# A nanobody against an algal cytochrome b5-like protein: which mutations suit the site?

The target is a cytochrome b5 heme-binding domain-containing protein from Ostreococcus, a tiny marine green alga; the sequence shown may be a single domain of it. Proteins of the cytochrome b5 family typically carry heme and pass electrons.

Target sequence: MATRDGDGDAATTFTPATLRALVERSNGALCAFACDGVVFDATLGKDFYGVGGPYAALNGRDATRALATMKINVSDADEALGARGLTEEELKTLGEWRAKFESKYPRLGTFERRGEGN

The binder is a nanobody, a single antibody domain that recognizes its target mainly through three loops, CDR1 to CDR3.

Starting nanobody: QVQLQESGGGSVQAGGSLKLSCAASGRGIRVLFIGWFRQAPGQDREFVATINEDGSPYYADSVKGRFTISRDNAKNTGYLQMNSLKPEDTAVYYCAAIARNLYASGGIEDYWGQGTQVTVSS

Modelled complex:
């Protein structure tokens, strides 16, 4: 399921810090978040994901767990779990979110946690 | 074919109350999230309140303690009780929802209502 978004052949790998920095540097122009290991540019959905939207708190973050559990945000500790320990129903929900984003939004890269303790 | 219909808007004096409703019509849907946004003239649309399927509510700081969001899952309807209204609450209020289609292929989609006017006079 690799995608190319104009970054050449190598996928850009985001960490929690670099994803947050990317969104912060945009000064509200970019809505981007990670879902199930993929970073999406959701700016076309800014009514939901941008400043003032119900999911605005996910901007610049790993949204995997919030989306899988159908919450607008989760604690930093829960966010750090990503998809670990999700139920079968929650994993199905995550897959549905992932499919929606794949059909609507460009990929910016992949997401990995490094240097634990952010 | 899912539609969100807001109702309950209108005019009220400062200090008054209004209750907004947002009914999601359509068969074979499971409403996962219902929320309210508002837009005053010359301003960006802003978040007001949202309630998850499990009943967990979230509020913008500007409305905490005055507004209460609730939902009736059997009717696919969300409610926003607005108390102690102020002139600065004057805006068009939009319902928004995220829902799962229960058809075999499934899917999560987002929906917006057409908006209802709330006017609070001093």
């Amino acid at each position: 399921m690799a995608t190319r978004d104009g970054d050449g052949d190598a996928a850009t790998t985001f960490t929690p810090a670099t994803l947050r920095a990317l969104v912060e540097r945009s000064n509200g122009a970019l809505c981007a978040f990670a879902c199930d290991g993929v970073v999406f540019d959701a700016t076309l959905g800014k009514d939901f994901y941008g400043v003032g939207g119900p999911y605005a708190a996910l901007n610049g973050r790993d949204a995997t767990r919030a989306l899988a559990t159908m919450k607008i945000n989760v604690s930093d500790a829960d966010e750090a779990l990503g998809a670990r320990g999700l139920t079968e129903e929650e994993l199905k929900t995550l897959g549905e979110w992932r499919a929606k984003f794949e059909s609507k939004y460009p990929r910016l890269g992949t997401f990995e946690r490094r240097g634990e303790g952010n | 074919q899912v539609q969100l219909q807001e109702s309950g808007g209108g005019s009220v004096q400062a200090g008054g109350s209004l209750k907004l409703s947002c009914a999601a019509s359509g068969r074979g849907i499971r409403v996962l999230f219902i929320g309210w946004f508002r837009q005053a003239p010359g301003q960006d649309r802003e978040f007001v309140a949202t309630i998850n399927e499990d009943g967990s509510p979230y509020y913008a700081d500007s409305v905490k303690g005055r507004f209460t969001i609730s939902r009736d899952n059997a009717k696919n309807t969300g409610y926003l009780q607005m108390n102690s209204l102020k002139p600065e609450d004057t805006a068009v209020y939009y319902c928004a929802a995220i829902a799962r289609n229960l058809y075999a292929s499934g899917g999560i989609e987002d929906y917006w209502g057409q908006g209802t006017q709330v006017t609070v006079s001093s």

Residues are numbered sequentially along each chain, not by an antibody scheme. The structures here, and every verdict on binding, are computed; none of it has been measured.

The site on the target combines greasy and charged surface. Helices supply D47, F48, E89, K92, T93, E96, W97 and K100, while loops supply V51 to Y55 and M70 to N73. F48, P54, Y55, M70, I72 and W97 offer hydrophobic surface, with acids and lysines among them. In the starting model, the binder's CDR3 covers F48 and W97, its CDR1 reaches M70, P54 and I72, and its framework residues F37, F47 and W112 add further packing.

Each variant is compared with the running best, and its mutations are kept only if it is predicted to do better.

## R30→F

The binder's R30, in CDR1, forms a salt bridge with the target's E89. What happens if it becomes phenylalanine?

The mutation is predicted to be harmless, and the running best stays as it is. F30 finds no lasting contact on the target, so the salt bridge disappears without visible cost. Perhaps that charge pair contributes little to the modelled binding.

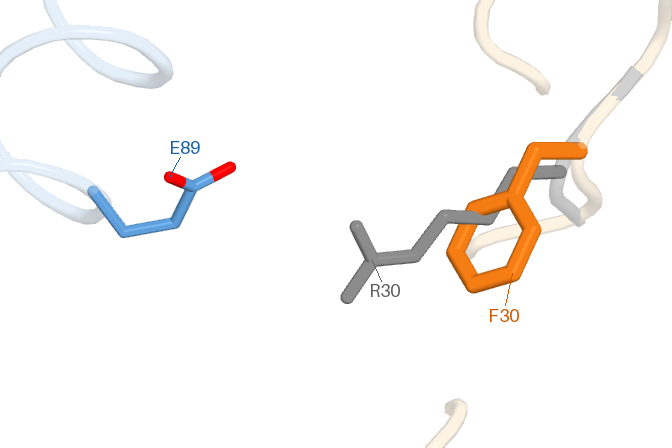
R30→F in close-up, with the old side chain in gray, the new one in orange and the target's E89 in blue. Throughout, dashed lines are the polar contacts of just the one model drawn; the description keeps to bonds found in a majority of the models.

## I108→H

In CDR3, the binder's I108 lies against the target's E96 and W97. Can histidine take its place?

This variant underperforms in silico and is dropped. The model no longer places the binder reliably, so there are no new contacts to read. A likely reason is that histidine is more polar than isoleucine and suits W97 less well.

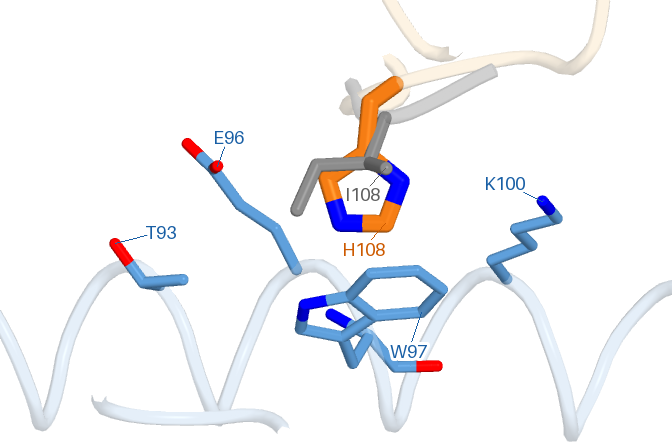
I108→H beside the target's T93, E96, W97 and K100.

## I108→E

What if the same isoleucine becomes glutamate?

The modelled interaction gets far weaker, and the running best is unchanged. Again no trustworthy placement emerges. Glutamate gives up the greasy contact with W97 and would bring a negative charge towards the target's own acid, E96, which probably explains the result.

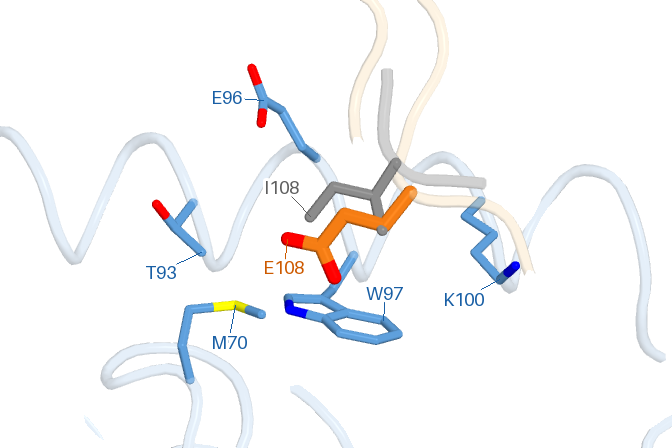
I108→E, laid onto the earlier design's pose, near the target's M70, T93, E96, W97 and K100.

## L32→I

The binder's L32, in CDR1, packs against the target's M70. Does isoleucine do the same job?

It does: the variant performs on a par with the running best, which stays in place. I32 still packs on M70, and the binder's F47 also touches G53. The two side chains are equally greasy and equal in size, so a neutral prediction is unsurprising.

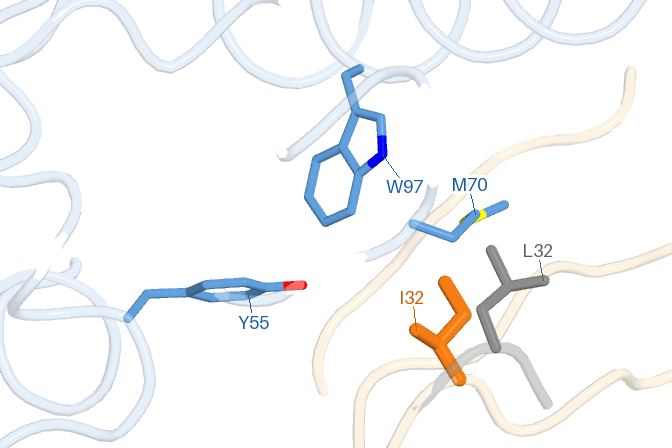
L32→I with the target's Y55, M70 and W97.

## R30→K with R100→Y

The binder's R100, in CDR3, pairs with the target's E96 and hydrogen-bonds to T93, while R30 pairs with E89. What if R30 becomes lysine and R100 becomes tyrosine?

Together, the mutations are predicted to be harmful, and neither is kept. K30 packs on M70 instead of pairing with E89, and Y100 keeps only packing against E96. The lost charge pairs may be to blame. R30→F was harmless, which hints at position 100, but this pair cannot settle the matter.

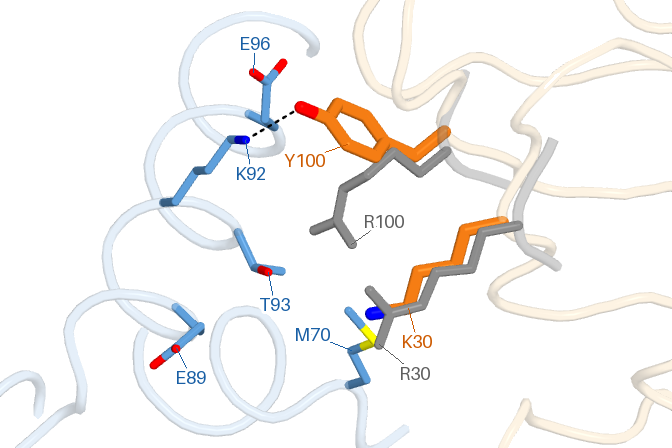
R30→K and R100→Y near the target's M70, E89, K92, T93 and E96.

## S105→G with D110→T

Both positions are in CDR3. The binder's S105 touches nothing on the target, whereas D110 packs on F48 and forms salt bridges with K100 and K104. What if they become glycine and threonine?

The pair outperforms the running best in silico, so G105 and T110 are carried forward. T110 gives up both salt bridges but packs on F48 and W97, and the binder's neighboring E109 now pairs with K100. Contact with the aromatic residues may repay the lost charge, though the two mutations' shares cannot be separated.

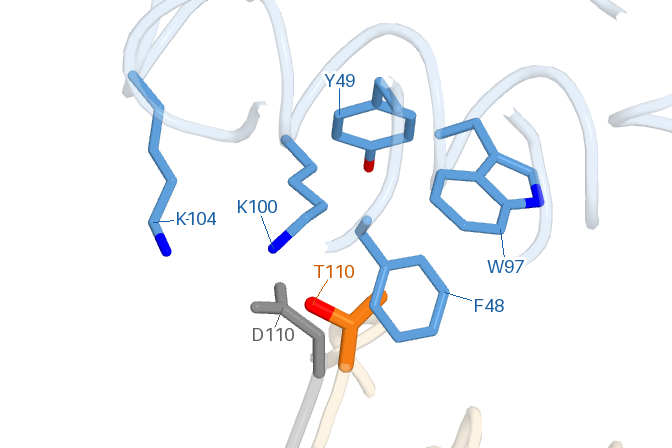
D110→T beside the target's F48, Y49, W97, K100 and K104.

## I98→M

In the running best, the binder's I98, in CDR3, packs on the target's F48, Y55, M70 and W97. Would methionine fill this spot?

The variant far underperforms in silico, and I98 stays. The model loses its reliable placement. Methionine is also greasy, but longer and more flexible, so shape may matter here as much as hydrophobicity.

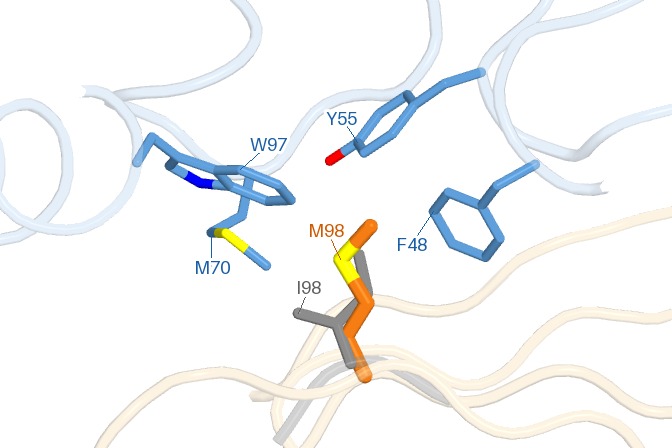
I98→M among the target's F48, Y55, M70 and W97.

## I98→L

Leucine has the same atoms as isoleucine, branched differently. Is that close enough at position 98?

Not according to the model: the mutation is predicted to be very harmful, and the running best stands. Once more the binder has no dependable placement. Since size and greasiness are matched, the position of the branch is the likeliest culprit.

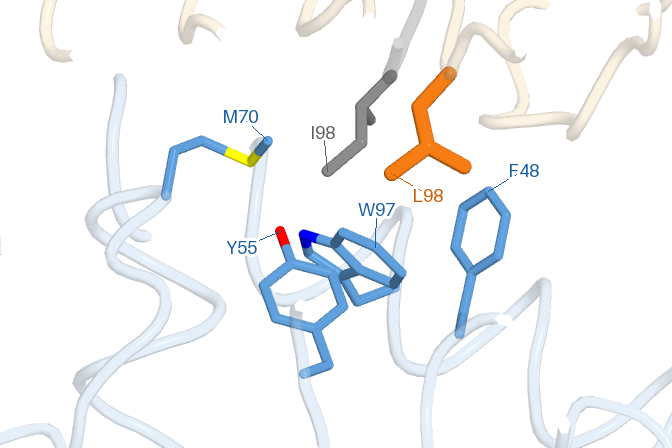
I98→L among the target's F48, Y55, M70 and W97.

## L32→I with I98→M

What happens when methionine at position 98 is joined by isoleucine at position 32?

The modelled interaction gets weaker, though less drastically than with I98→M alone, and both mutations are dropped. I32 still packs on the target's M70, but M98 reaches only Y55 and W97, losing F48 and M70. The whole pose shifts, and the binder's R45 loses its contacts with G52. Poorer filling of the greasy surface by M98 is a plausible cause.

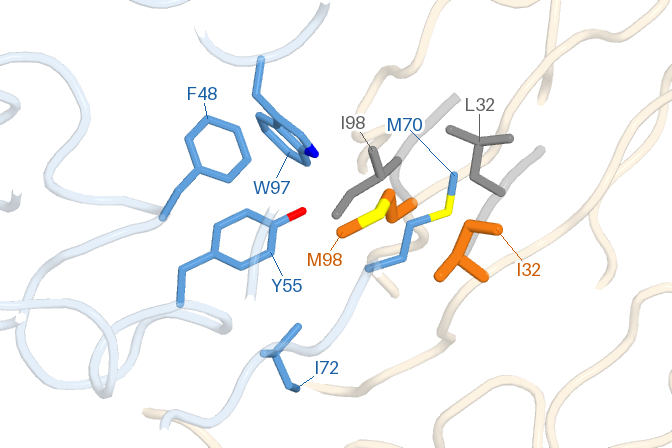
L32→I and I98→M near the target's F48, Y55, M70, I72 and W97.

## N101→L

The binder's N101 is a CDR3 residue with no lasting contact on the target. Does leucine change anything?

It is predicted to be helpful, and L101 joins the running best. Yet L101 touches nothing on the target either. The one recorded gain is a salt bridge between the binder's E109 and the target's K104, so the contacts do not really explain the improvement.

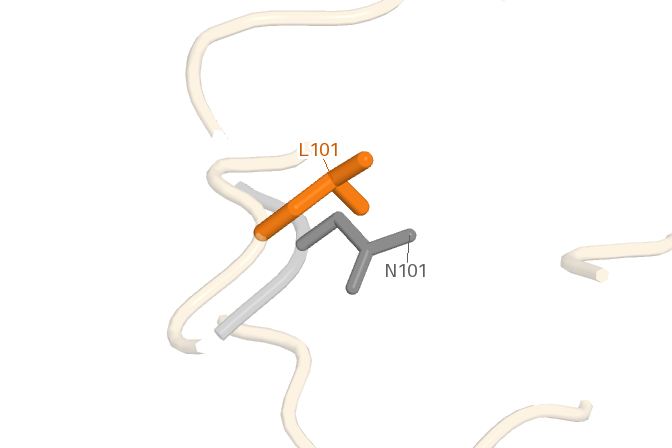
N101→L, with no target residue close enough to be drawn.

## N52→F with Y58→Q

In CDR2, the binder's N52 packs on the target's M70 and hydrogen-bonds to its backbone, while Y58 packs on I72. What if they become phenylalanine and glutamine?

This variant falls far behind the running best in silico, and both mutations are dropped. F52 packs on Y55 and I72, Q58 moves to P54, and the pose shifts. F52 cannot replace the side-chain hydrogen bond of N52, and Q58 lacks an aromatic ring; either loss could matter.

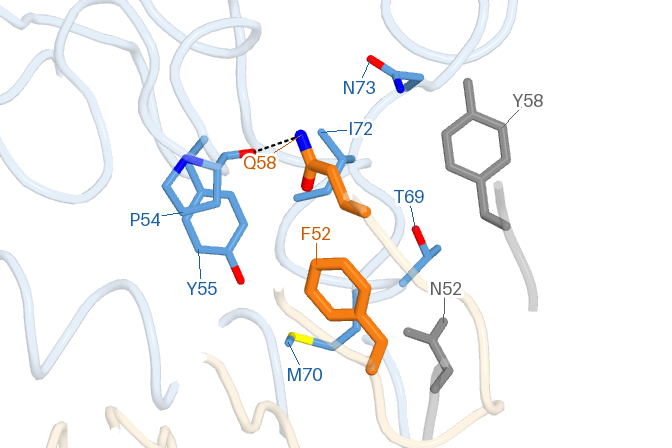
N52→F and Y58→Q near the target's P54, Y55, T69, M70, I72 and N73.

## A96→G

The binder's A96, in CDR3, makes a small contact with the target's F48. Can even that methyl group be removed?

The modelled interaction gets much weaker, and A96 stays. No reliable placement survives. Glycine has no side chain to offer F48 and makes the loop more flexible, so either effect may contribute.

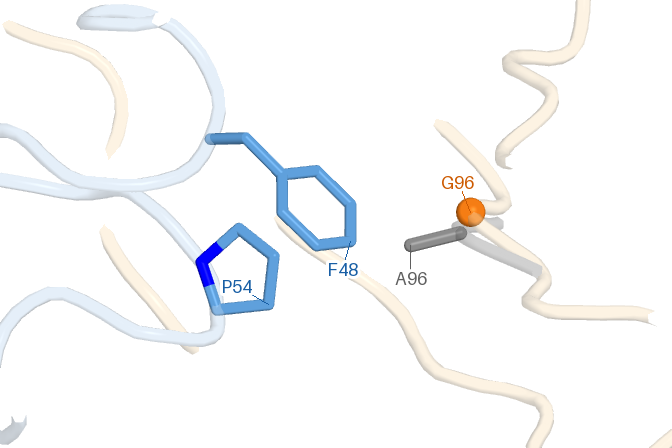
A96→G near the target's F48 and P54.

## T110→R

The binder's T110 now packs on the target's F48 and W97, close to lysines. How does arginine fare there?

The mutation is predicted to be very harmful, and T110 is retained. R110 still packs on F48 but loses W97, and its positive charge sits close to that of K104. Repulsion between them is the simplest explanation.

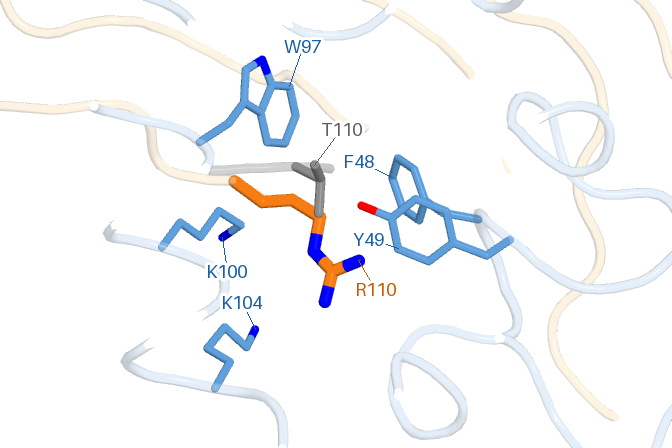
T110→R beside the target's F48, Y49, W97, K100 and K104.

## I98→P

Position 98 of the binder has so far been tested with methionine and leucine. What about proline?

The variant outperforms the running best in silico, and P98 is carried forward. P98 itself touches only the target's M70, but the binder's F33 now also packs on Y55 and M70. Proline is compact and rigid, which may suit this loop better than a flexible side chain, although the contacts alone do not prove it.

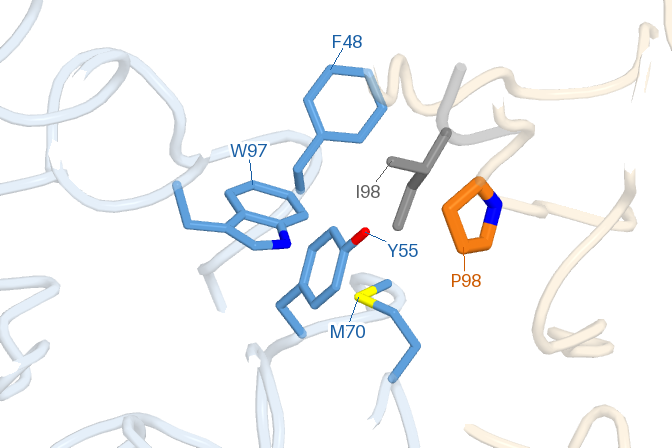
I98→P among the target's F48, Y55, M70 and W97.

## I108→V with T110→Y

In the new running best, the binder's I108 packs on the target's M70 and W97, and its backbone hydrogen-bonds to K100. T110 packs on F48 and Y55 and hydrogen-bonds to Y55. What if they become valine and tyrosine?

The pair far underperforms in silico, and neither mutation is kept. The model offers no dependable pose. Valine is slightly smaller than isoleucine and tyrosine much larger than threonine, so a poorer fit is likely, but the blame cannot be divided.

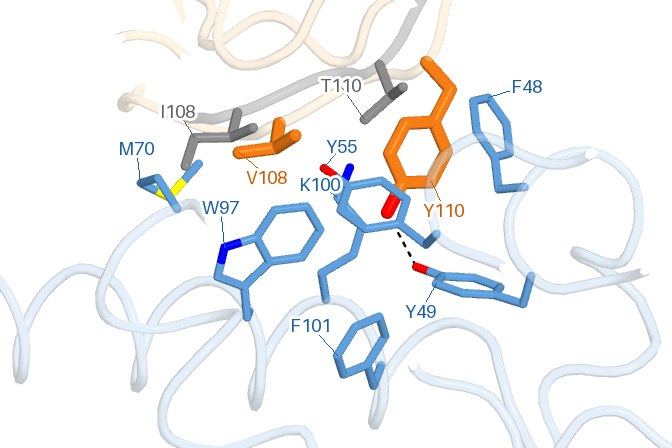
I108→V and T110→Y near the target's F48, Y49, Y55, M70, W97, K100 and F101.

## I108→Y

Would a large aromatic side chain at position 108 suit the target's W97 and M70?

The mutation is predicted to be very harmful, and I108 remains. The binder's placement again becomes unreliable. Tyrosine is bulkier and more polar than isoleucine, and probably does not fit the same space.

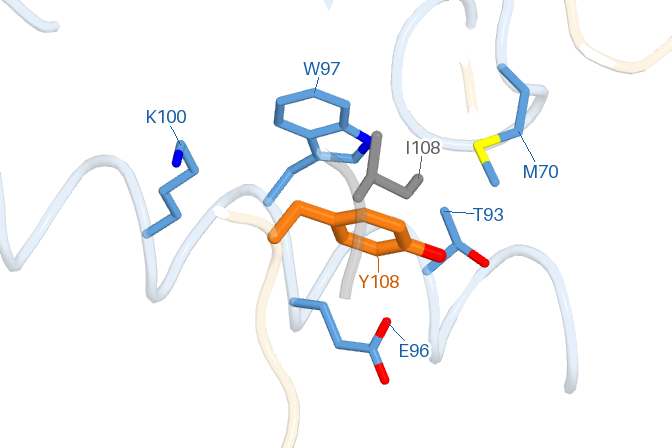
I108→Y near the target's M70, T93, E96, W97 and K100.

## Y58→R with I108→S

The binder's Y58 now packs on the target's N73 and hydrogen-bonds to its backbone. What if it becomes arginine while I108 becomes serine?

The modelled interaction gets far weaker, and both mutations are rejected. No pose can be trusted. Serine is too small and polar to replace isoleucine's greasy contact with M70 and W97, a probable factor, while the effect of R58 remains unresolved.

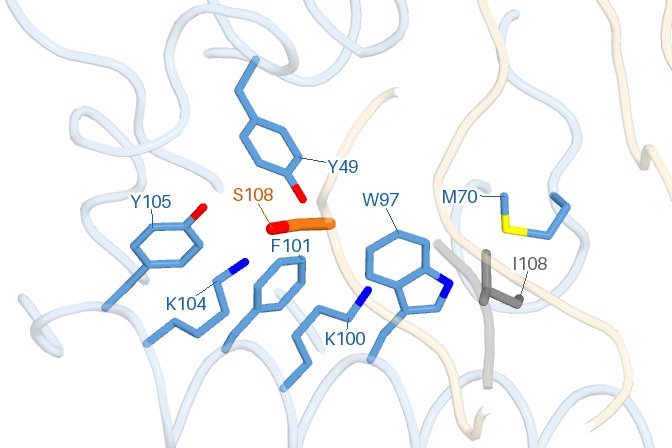
I108→S, laid onto the earlier design's pose, near the target's Y49, M70, W97, K100, F101, K104 and Y105.

## F33→I with T110→I

The binder's F33, in CDR1, packs on the target's P54, Y55, M70 and I72. What if both F33 and T110 become isoleucine?

This variant falls far short of the running best in silico, which keeps F33 and T110. The binder has no credible placement. Isoleucine lacks the aromatic ring of F33, and its side chain cannot hydrogen-bond as threonine's can; either change may contribute.

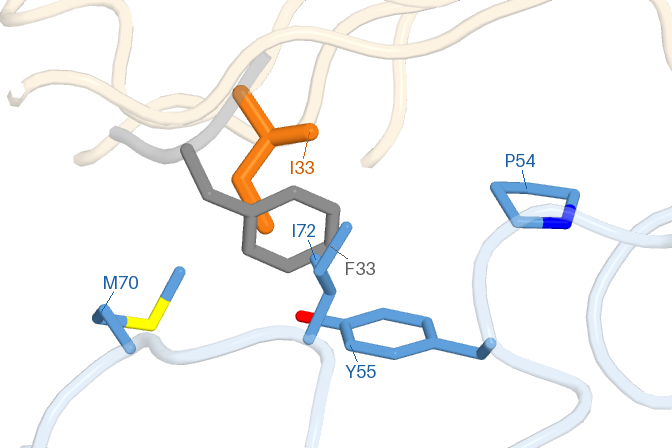
F33→I near the target's P54, Y55, M70 and I72.

## The overall best design

The overall best is the variant that introduced P98, which also carries L101, G105 and T110. It is predicted to do far better than the starting nanobody.

Final nanobody: QVQLQESGGGSVQAGGSLKLSCAASGRGIRVLFIGWFRQAPGQDREFVATINEDGSPYYADSVKGRFTISRDNAKNTGYLQMNSLKPEDTAVYYCAAPARLLYAGGGIETYWGQGTQVTVSS

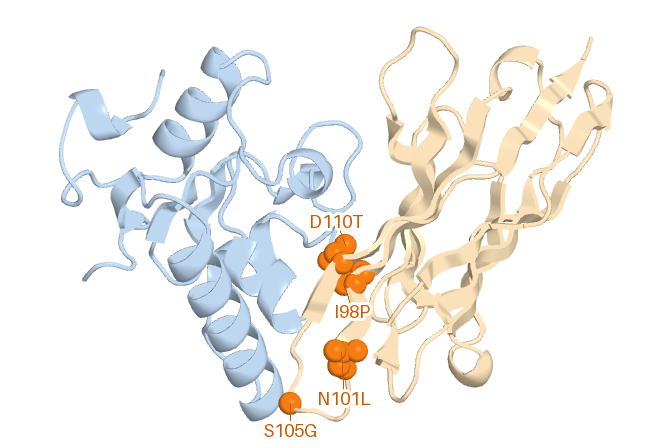
The whole final complex, with the target in pale blue, the binder in pale orange and the side chains that differ from the start as orange spheres.

## What this target wants from a binder

The predictions favor a compact, greasy CDR3 against the target's F48, Y55, M70 and W97. Position 108 is the strictest: isoleucine is preferred, and histidine, glutamate and tyrosine each do worse on their own. Valine and serine also fail, but only alongside other mutations. Position 98 favors proline over isoleucine, and isoleucine over leucine or methionine. Position 96 favors alanine over glycine.

At position 110, a small, uncharged threonine looks best. Arginine is disfavored near the target's lysines, while aspartate, tyrosine and isoleucine were judged only in pairs. An acid at position 109 can pair with K100 or K104.

Around this core, the models favor keeping aromatic F33 and Y58, N52 with its hydrogen bond, and R100 facing E96 and T93, though the evidence for all four comes from paired mutations. Positions 30 and 32 look more forgiving: R30→F and L32→I change little.

L101 comes with a predicted gain that its contacts do not explain, and G105's share is unknown, so neither supports a general rule. What the predictions most clearly advise against is polar, charged or bulky side chains at position 108, and positive charge at position 110.